# Designing a nanobody against an HD domain-containing protein

The target is an HD domain-containing protein from Candidatus Magasanikbacteria: MFPKEEKRTMLRKKAQCLIRMKNKVIALFAENSPAAHDIGHISRVVKWTRIIARSEYPQDEEIRFLSRMAGWPHDTGRTVSDENHWDYSGDILLDWFKEDSFLSSLSVQHKERILYAVVNHWNDEANDFPEAIILRDADKLDSFGEIGVKRLVEYHHGNEEKIMRGLRLHYQMKADLKTKTARSIMEQGNLFGPIKELQRNLLSSRIKKLKLT

The starting nanobody, numbered sequentially along its chain: QVQLVESGGGLVQPGGSLRLSCAASGFTLNYYNMGWFRQDPGKEREFVAALEIFSGSPAYADSVKGRFTISRDNAKNTLYLQMNNPKPEDTAVYYCARFRLFGNTLSPSDVDYWGQGTQVTVSS

A model of the two together, with the target as the first chain:
């Protein structure tokens, strides 16, 4: 096989694996779509992984592939439980690697890296591979901007006290962004601005309630 | 922080049985390649058994096949080595191991975290 032919065959296999992973996640979420962590969230996170990987590692197509492959299944465990969903996501992914003909054909190295990124997407100390860092940054970015505000309010069913307590985590998530690209996206897009506006509105509402008493 | 803590070592009669435990913390054991090695004084660590994420069956050193069984309990985040019919040559310090990704599970040089070890002594 000539080098160009081998490369085209490998690119085709990767594209098939990405399509297969996407379709399995869509099918799973069609049965049960968790609030605030739906297929829309997953799709936006996958888009962020591609953007971050392309900017941070412009010469490494493998990192872009692995980031997208980990992005699709990262929240599948939420169809089972929100608590420790990353472990349930890992269990689902292991079953798919065993049972699906396209996904089972991935190299052991690819499977291990994708699994590592998925099961550690909660853990800012799990930095053995770039796609794990990229996935966590991508996931954090979807917590900000107008979309992030909508998701936070929806998650807490509009409860102002719970929303206010949840905003503490947004300050920490902003501080925890690791990649230069993710930090630039946050700053250039003013993605923290809507979070600060929500906080000001909640504080203003609390002050009005105290004055009426 | 990753930690591996072995227990269950001690003195055992030939033909008896002993079960070693390795409690893992700081990671979920089920998503990593794990193994057991053993060491005589003055020698290099020797492969005993491994569980690989994507392998259908455990791997064993020829010297322990049919006698030792590696297993895990995901609920307890614990790795086990069941030692049946131990022989005097099984006397060693036994180490729990987590392999680096892409590591050769037969090779101690591909272990990224070791336990402190537990002594097993098989009486003559």
């Amino acid at each position: 096989m000539f080098p160009k032919e081998e490369k085209r065959t490998m690119l085709r296999k990767k594209a098939q694996c990405l399509i297969r992973m996407k379709n399995k996640v869509i099918a799973l979420f069609a049965e049960n779509s968790p609030a605030a962590h739906d297929i829309g969230h997953i799709s936006r996170v996958v888009k962020w992984t591609r953007i971050i990987a392309r900017s941070e590692y412009p010469q490494d197509e493998e990192i872009r592939f692995l980031s997208r492959m980990a992005g699709w299944p990262h929240d599948t465990g939420r169809t089972v439980s929100d608590e420790n969903h990353w472990d349930y996501s890992g269990d689902i992914l292991l079953d798919w690697f065993k049972e699906d003909s396209f996904l089972s054909s991935l190299s052991v190295q690819h499977k291990e890296r994708i699994l590592y990124a998925v099961v550690n997407h909660w853990n800012d100390e799990a930095n053995d591979f770039p796609e794990a860092i990229i996935l966590r940054d991508a996931d954090k970015l979807d917590s900000f901007g107008e979309i992030g505000v909508k998701r936070l309010v929806e998650y807490h069913h509009g409860n102002e006290e719970k929303i206010m307590r949840g905003l503490r985590l947004h300050y920490q998530m902003k501080a925890d962004l690791k990649t230069k690209t993710a930090r630039s996206i946050m700053e250039q897009g003013n993605l923290f601005g809507p979070i600060k506006e929500l906080q000001r509105n909640l504080l203003s509402s609390r002050i009005k309630k105290l004055k009426l008493t | 922080q990753v930690q591996l803590v072995e227990s269950g070592g001690g003195l055992v009669q030939p033909g008896g049985s002993l079960r070693l435990s390795c409690a893992a913390s700081g990671f979920t054991l089920n998503y990593y390649n794990m193994g057991w090695f053993r060491q005589d004084p003055g020698k290099e660590r020797e492969f005993v058994a491994a569980l690989e994420i994507f392998s259908g069956s455990p791997a064993y050193a020829d010297s322990v096949k049919g006698r030792f069984t590696i297993s895990r309990d995901n609920a307890k985040n614990t790795l086990y080595l069941q030692m049946n019919n131990p022989k005097p040559e099984d006397t060693a310090v036994y180490y729990c191991a987590r392999f680096r990704l892409f590591g050769n599970t037969l090779s101690p040089s591909d272990v990224d975290y070791w336990g402190q070890g537990t002594q097993v002594t098989v009486s003559s």

All structures and binding outcomes here are predictions, with no affinity measurements behind them.

## 1. Tyrosine 32 to histidine

The first candidate changes tyrosine 32 to histidine in the binder's CDR1 loop, and it scores below the starting design. Tyr32 rests against target Tyr116 and hydrogen bonds to target Asn120. The shorter histidine may be unable to reach both, but the calculation finds no reliable placement for this candidate, so that is conjecture. The starting design remains the template, the best design so far and the basis for the next replacement.

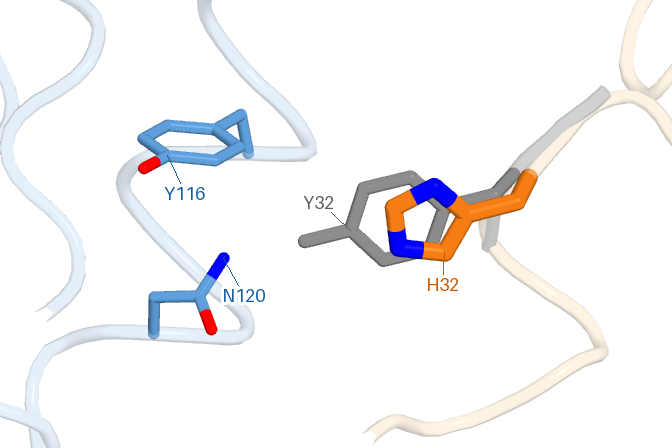
Tyrosine 32 to histidine, with the old side chain in gray, the new one in orange, and target Tyr116 and Asn120 in blue. Dashes in these pictures mark polar contacts in a single prediction; the text counts only contacts that most of the models share.

## 2. Tyrosine 31 to phenylalanine

Changing tyrosine 31 to phenylalanine in CDR1 is favored by the calculation. Tyr31 lies across target Asp87, Gly90, Leu94, Leu115 and Val119, and hydrogen bonds to Asp91 and the backbone of Asp87. Phenylalanine lacks the hydroxyl and gives up those bonds, yet touches all the same residues. Nearby, binder Tyr32 loses contact with target Tyr116.

Burying a hydroxyl means stripping water from it, and here the hydrogen bonds may not repay that cost. Phe31 joins the template.

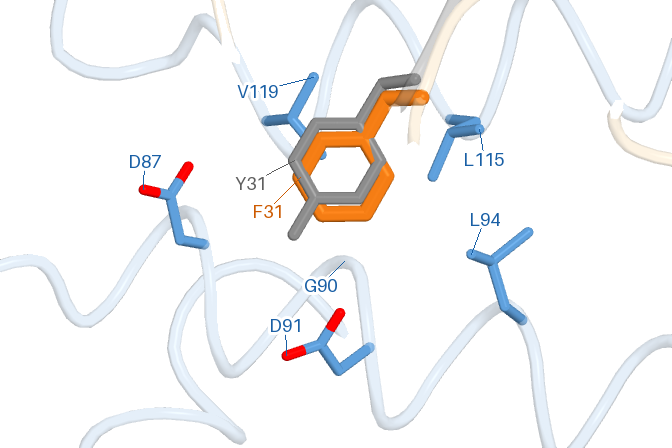
Tyrosine 31 to phenylalanine, among target Asp87, Gly90, Asp91, Leu94, Leu115 and Val119.

## 3. Phenylalanine 102 to leucine

In CDR3, the replacement of phenylalanine 102 to leucine makes predicted affinity fall sharply. The template's ring contacts target Gln109, Glu112, Arg113 and Phe129, while its backbone hydrogen bonds to Glu112. Leucine offers less surface, but the modelled complex is too uncertain to show which contacts survive. The template keeps Phe102.

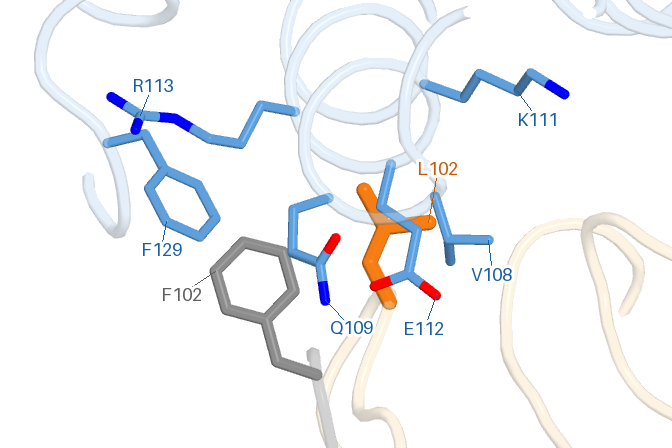
Phenylalanine 102 to leucine, overlaid on the earlier design's pose, near target Gln109, Glu112, Arg113 and Phe129.

## 4. Phenylalanine 54 to leucine

This candidate changes phenylalanine 54 to leucine in CDR2 and is strongly disfavored. Phe54 sits among target Leu94, Phe97, Val108, Lys111 and Glu112, where hydrophobic side chains and the carbon stems of charged ones can accommodate a broad ring. Leucine may be too small to span them, although no dependable structure emerges to confirm this. Phe54 stays.

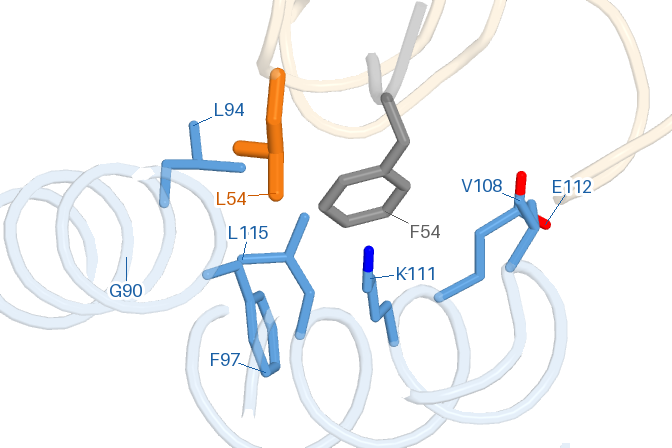
Phenylalanine 54 to leucine, superimposed on the earlier design's pose, with target Leu94, Phe97, Val108, Lys111 and Glu112.

## 5. Threonine 28 to arginine

With a change of threonine 28 to arginine in CDR1, the nanobody is predicted to bind much more tightly. Thr28 makes a hydrogen bond to target Asp87. Arginine instead lies along Asp87 and extends to form a salt bridge with target Asp91. A long, positively charged side chain complements this acidic stretch of helix, which plausibly explains the gain. Arg28 is carried forward alongside Phe31.

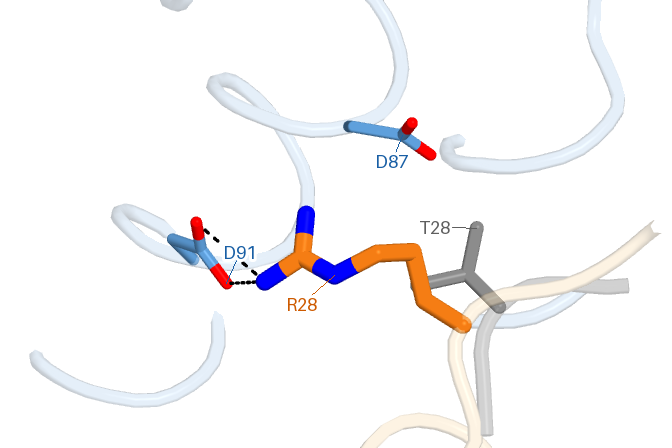
Threonine 28 to arginine, beside target Asp87 and Asp91.

## 6. Phenylalanine 102 to leucine

The CDR3 replacement of phenylalanine 102 to leucine returns, now on the template containing Arg28, and predicted affinity rises. Leucine preserves the backbone hydrogen bond to target Glu112 and the contacts with Gln109 and Phe129, while trading packing against Arg113 for packing against Glu112.

These small shifts do not explain the reversal from candidate 3. Perhaps Arg28 steadies the complex enough for leucine to settle in. A replacement's outcome can evidently depend on the rest of the binder. Leu102 enters the template.

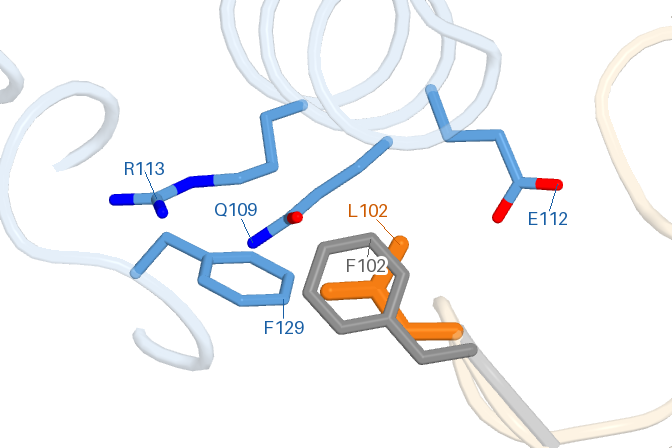
Phenylalanine 102 to leucine, with target Gln109, Glu112, Arg113 and Phe129.

## 7. Phenylalanine 54 to methionine

Changing phenylalanine 54 to methionine in CDR2 is expected to hurt. Methionine still reaches target Phe97, Val108, Lys111 and Glu112, but misses Leu94, and neighboring binder Ile53 comes away from target Leu115. A flexible hydrophobic chain seems to cover only part of the area that the ring occupies. The template is unchanged.

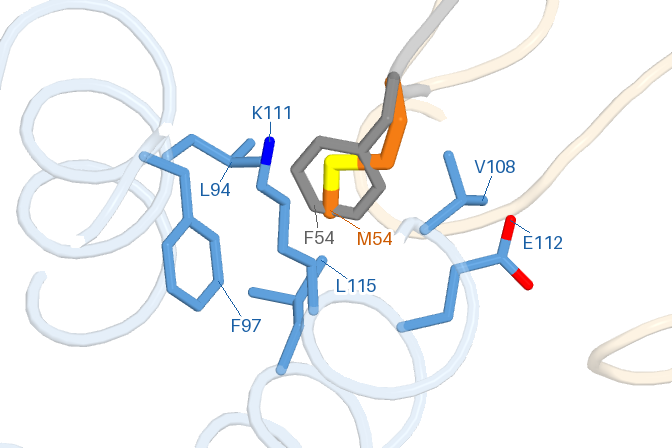
Phenylalanine 54 to methionine, among target Leu94, Phe97, Val108, Lys111, Glu112 and Leu115.

## 8. Isoleucine 53 to valine

A candidate changing isoleucine 53 to valine, also in CDR2, scores about level with the template. Ile53 leans on target Leu115, whereas valine, one carbon smaller, only grazes Leu115 and Leu94. Since loosening this contact makes little difference, it is probably a minor contributor. Ile53 is retained.

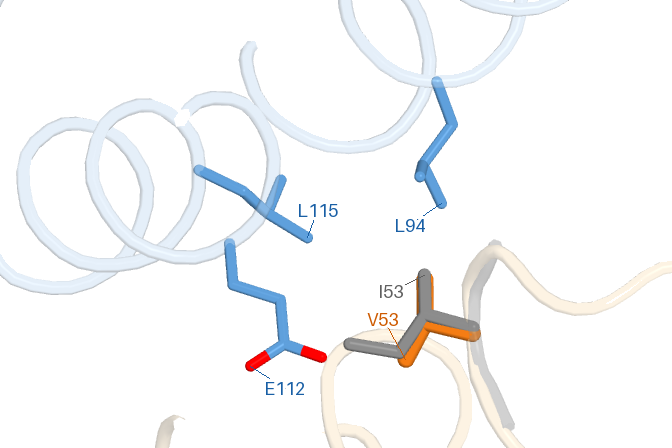
Isoleucine 53 to valine, near target Leu94, Glu112 and Leu115.

## 9. Leucine 102 to isoleucine

Changing leucine 102 to isoleucine in CDR3 leaves predicted affinity essentially unchanged. Isoleucine, which branches closer to the backbone, keeps the contact with target Phe129. It loses the packing against Gln109 and Glu112, as well as the backbone hydrogen bond to Glu112. The contacts do not explain why these losses are tolerated. The template continues with Leu102.

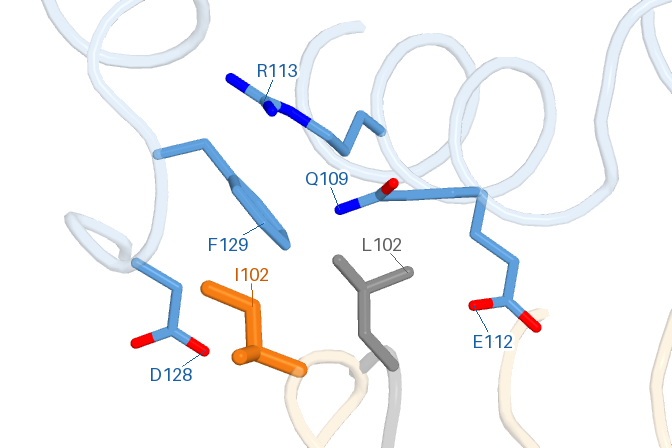
Leucine 102 to isoleucine, with target Gln109, Glu112, Arg113, Asp128 and Phe129.

## 10. Phenylalanine 54 to leucine

The CDR2 replacement of phenylalanine 54 to leucine is repeated with Arg28 and Leu102 present, and it scores far below the template. This time the structure can be interpreted. Leucine touches target Val108 and Lys111 but loses Leu94, Phe97 and Glu112, and binder Ile53 no longer meets target Leu115. Hydrophobic character alone appears insufficient without the ring's reach and breadth. Phe54 remains in place.

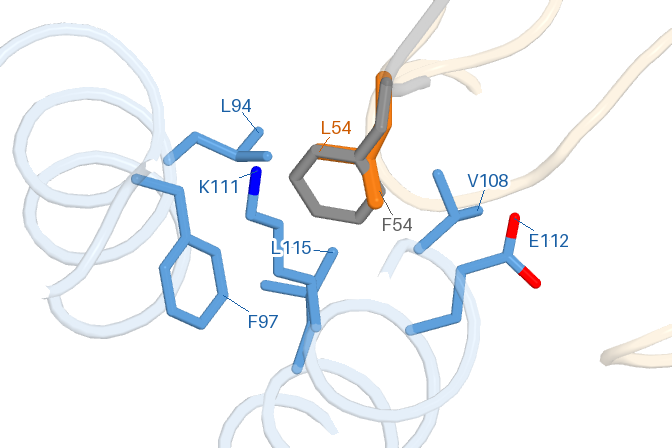
Phenylalanine 54 to leucine, surrounded by target Leu94, Phe97, Val108, Lys111, Glu112 and Leu115.

## 11. Leucine 101 to valine

Shortening leucine 101 to valine in CDR3 is expected to help. Leu101 contacts target Tyr116 and Phe129, and valine holds on to both while adding Glu112. Its binder neighbor Leu102 also gains contact with target Arg113. The more compact side chain may let the loop sit closer to the target helix, so that a smaller residue yields broader contact. Val101 becomes part of the template.

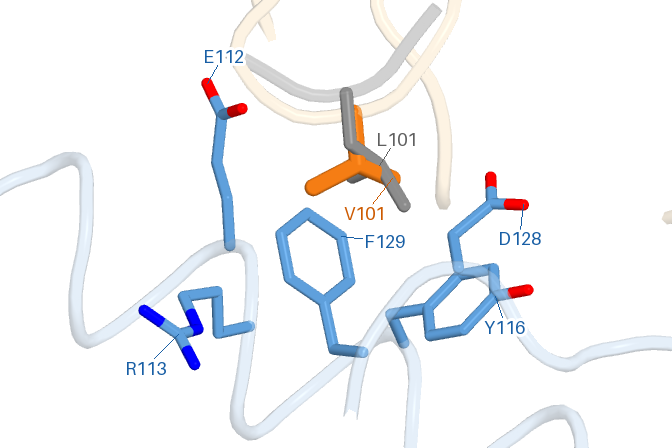
Leucine 101 to valine, beside target Glu112, Arg113, Tyr116, Asp128 and Phe129.

## 12. Phenylalanine 31 to serine

This candidate changes phenylalanine 31 to serine in CDR1 and is predicted to bind far more weakly. The ring covers target Asp87, Gly90, Asp91, Leu94, Leu115 and Val119, while the small, polar serine merely brushes Leu115 and Val119.

Binder Asn30 picks up a contact with target Leu94, and binder Asp112 is no longer close to the like-charged target Asp128. Those shifts apparently cannot offset the loss of so much buried surface. The template keeps Phe31.

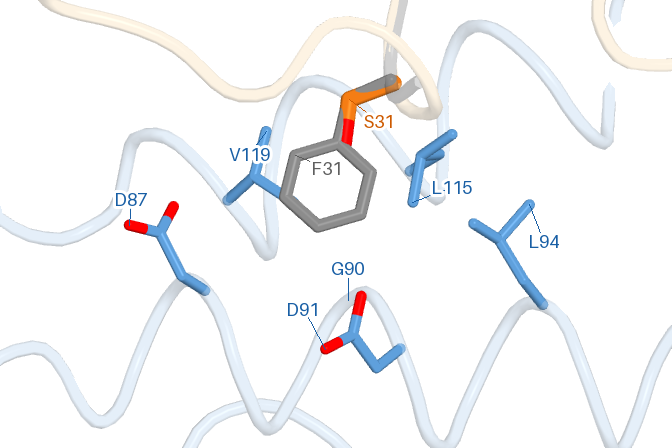
Phenylalanine 31 to serine, with target Asp87, Gly90, Asp91, Leu94, Leu115 and Val119.

## 13. Phenylalanine 54 to glycine

The calculation heavily disfavors changing phenylalanine 54 to glycine in CDR2. Without a side chain, the position loses target Leu94, Phe97, Val108, Lys111 and Glu112 and makes no consistent contact of its own. Binder Ile53 now touches target Glu112, which seems a poor substitute for the missing ring. Glycine may also make the loop more flexible. This candidate is set aside.

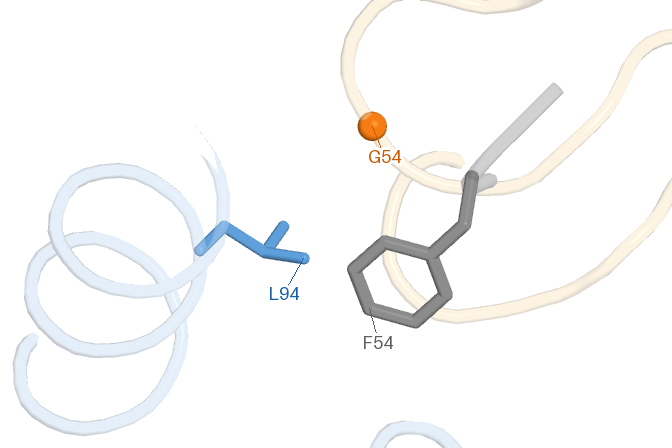
Phenylalanine 54 to glycine, with the old binder overlaid on the new pose and target Leu94 drawn.

## 14. Valine 101 to lysine

Predicted affinity falls on changing valine 101 to lysine in CDR3. Lysine meets the same target residues as valine, namely Glu112, Tyr116 and Phe129, but forms no salt bridge with the glutamate. Binder Ile53 also loses its contact with target Leu115. The long, charged chain may pay for leaving water without finding a partner, or it may nudge the binder out of position. Val101 stays.

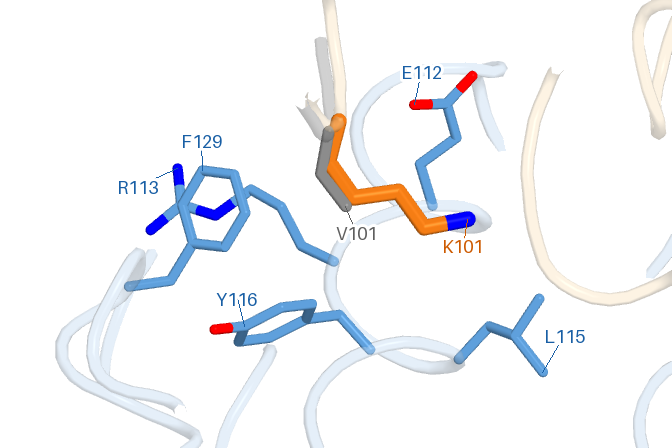
Valine 101 to lysine, near target Glu112, Arg113, Leu115, Tyr116 and Phe129.

## 15. Arginine 28 to lysine

Changing arginine 28 to lysine in CDR1 is neither favored nor disfavored to any clear degree. Lysine reproduces both the packing against target Asp87 and the salt bridge with Asp91. This suggests that the useful feature is a positive charge on a long side chain, which either residue can supply. The template retains Arg28.

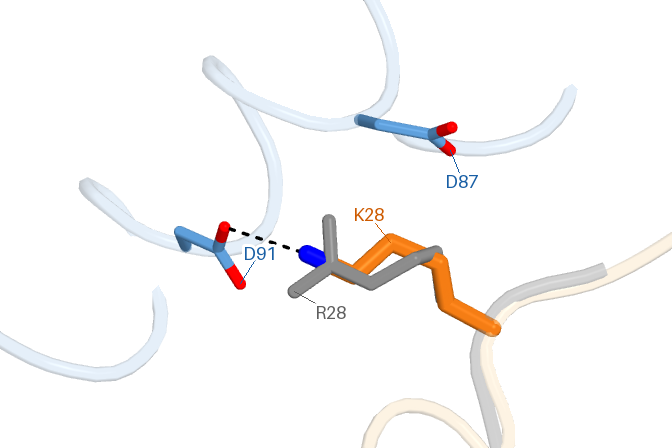
Arginine 28 to lysine, alongside target Asp87 and Asp91.

## 16. Phenylalanine 31 to asparagine

A change of phenylalanine 31 to asparagine in CDR1 is expected to hurt considerably. Of the target residues that the ring covers, asparagine contacts only Val119. The disturbance spreads: binder Tyr32 loses its hydrogen bond to target Asn120, and binder Ile53 leaves target Leu115. As with serine, binder Asp112 moves away from target Asp128 without rescuing the candidate. Phe31, which is kept, may help to position the surrounding interface.

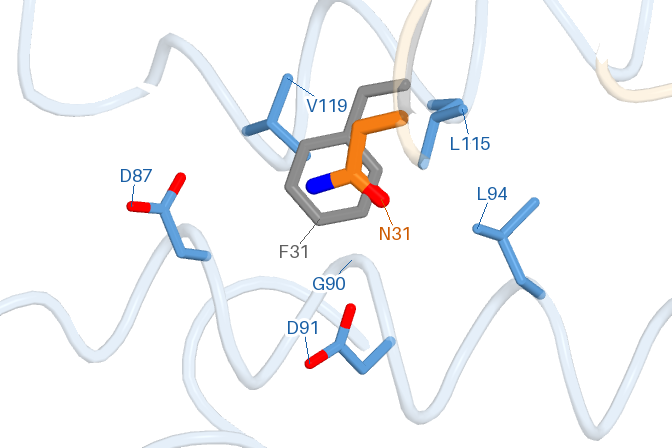
Phenylalanine 31 to asparagine, among target Asp87, Gly90, Asp91, Leu94, Leu115 and Val119.

## 17. Asparagine 33 to threonine

The candidate changing asparagine 33 to threonine in CDR1 scores below the template. Asn33 hydrogen bonds to target Glu112, whereas threonine makes only glancing contact with it. Threonine's hydroxyl sits closer to the backbone than asparagine's amide and probably cannot reach as well. A new contact between binder Ile53 and target Glu112 does not appear to compensate, and Asn33 is retained.

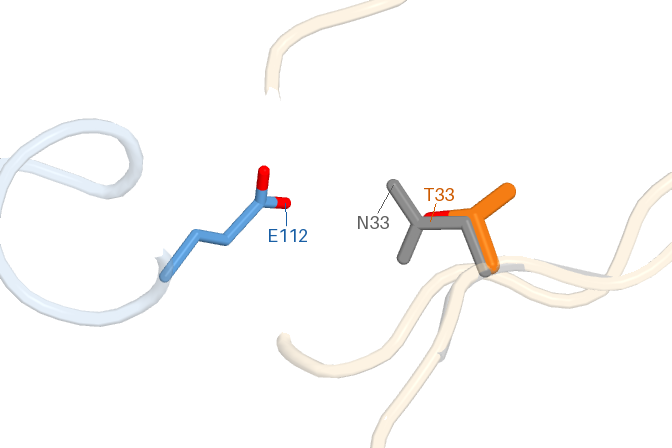
Asparagine 33 to threonine, next to target Glu112.

## 18. Arginine 28 to alanine

Changing arginine 28 to alanine in CDR1 makes predicted affinity fall steeply. Alanine has neither the length that arginine lays against target Asp87 nor the charge to pair with Asp91. The candidate's position on the target is uncertain, so its contacts cannot be read, but the outcome agrees with the preference for arginine or lysine here. Arg28 stays.

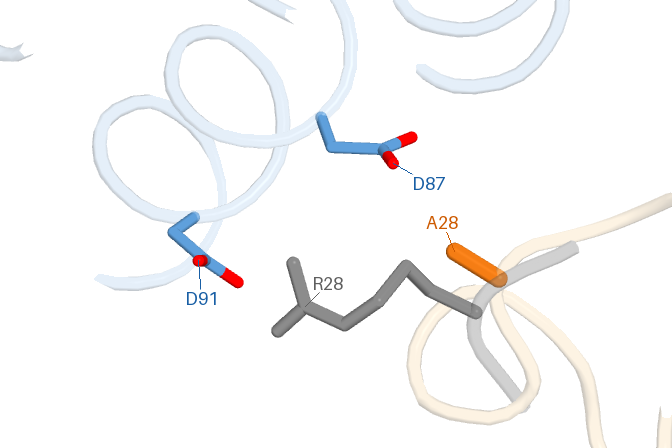
Arginine 28 to alanine, with target Asp87 and Asp91.

## What the predictions favor

The best design overall is candidate 11: QVQLVESGGGLVQPGGSLRLSCAASGFRLNFYNMGWFRQDPGKEREFVAALEIFSGSPAYADSVKGRFTISRDNAKNTLYLQMNNPKPEDTAVYYCARFRVLGNTLSPSDVDYWGQGTQVTVSS

It combines threonine 28 to arginine, tyrosine 31 to phenylalanine, leucine 101 to valine and phenylalanine 102 to leucine. It is predicted to bind much more tightly than the starting nanobody, and its interface is modelled with confidence.

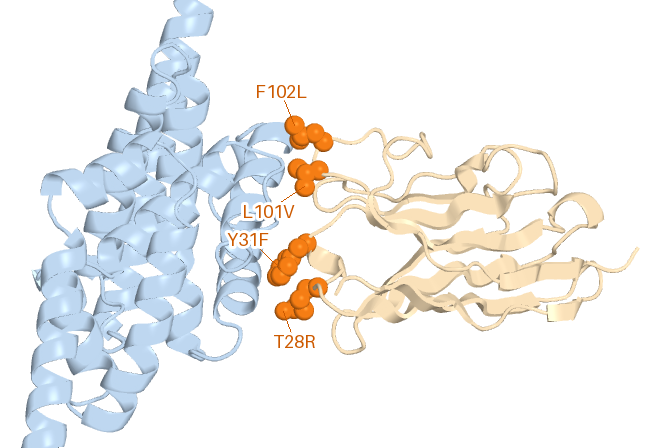
The whole final complex, with the target in pale blue, the binder in pale orange, and side chains that differ from the start as orange spheres.

The predictions favor a binder anchored by phenylalanines at positions 31 and 54, covering the target's hydrophobic surface around Leu94, Phe97, Val108, Leu115 and Val119. At position 28 they favor a long, positive side chain, arginine or lysine, that can pair with target Asp91. Binder Tyr32 and Asn33 supply hydrogen bonds to target Asn120 and Glu112, respectively, and each is preferred to the one alternative tried.

In CDR3, the calculation prefers modestly sized hydrophobic residues against target Phe129: valine at 101, and leucine or isoleucine at 102. The preference at 102 depends on context, since leucine scores above phenylalanine only once Arg28 is present. Position 53 in CDR2 accepts either isoleucine or valine.

The replacements to avoid most, according to the predictions, are small polar residues at 31, leucine or glycine at 54, and alanine at 28. Methionine at 54 and lysine at 101 are also expected to hurt, though less severely.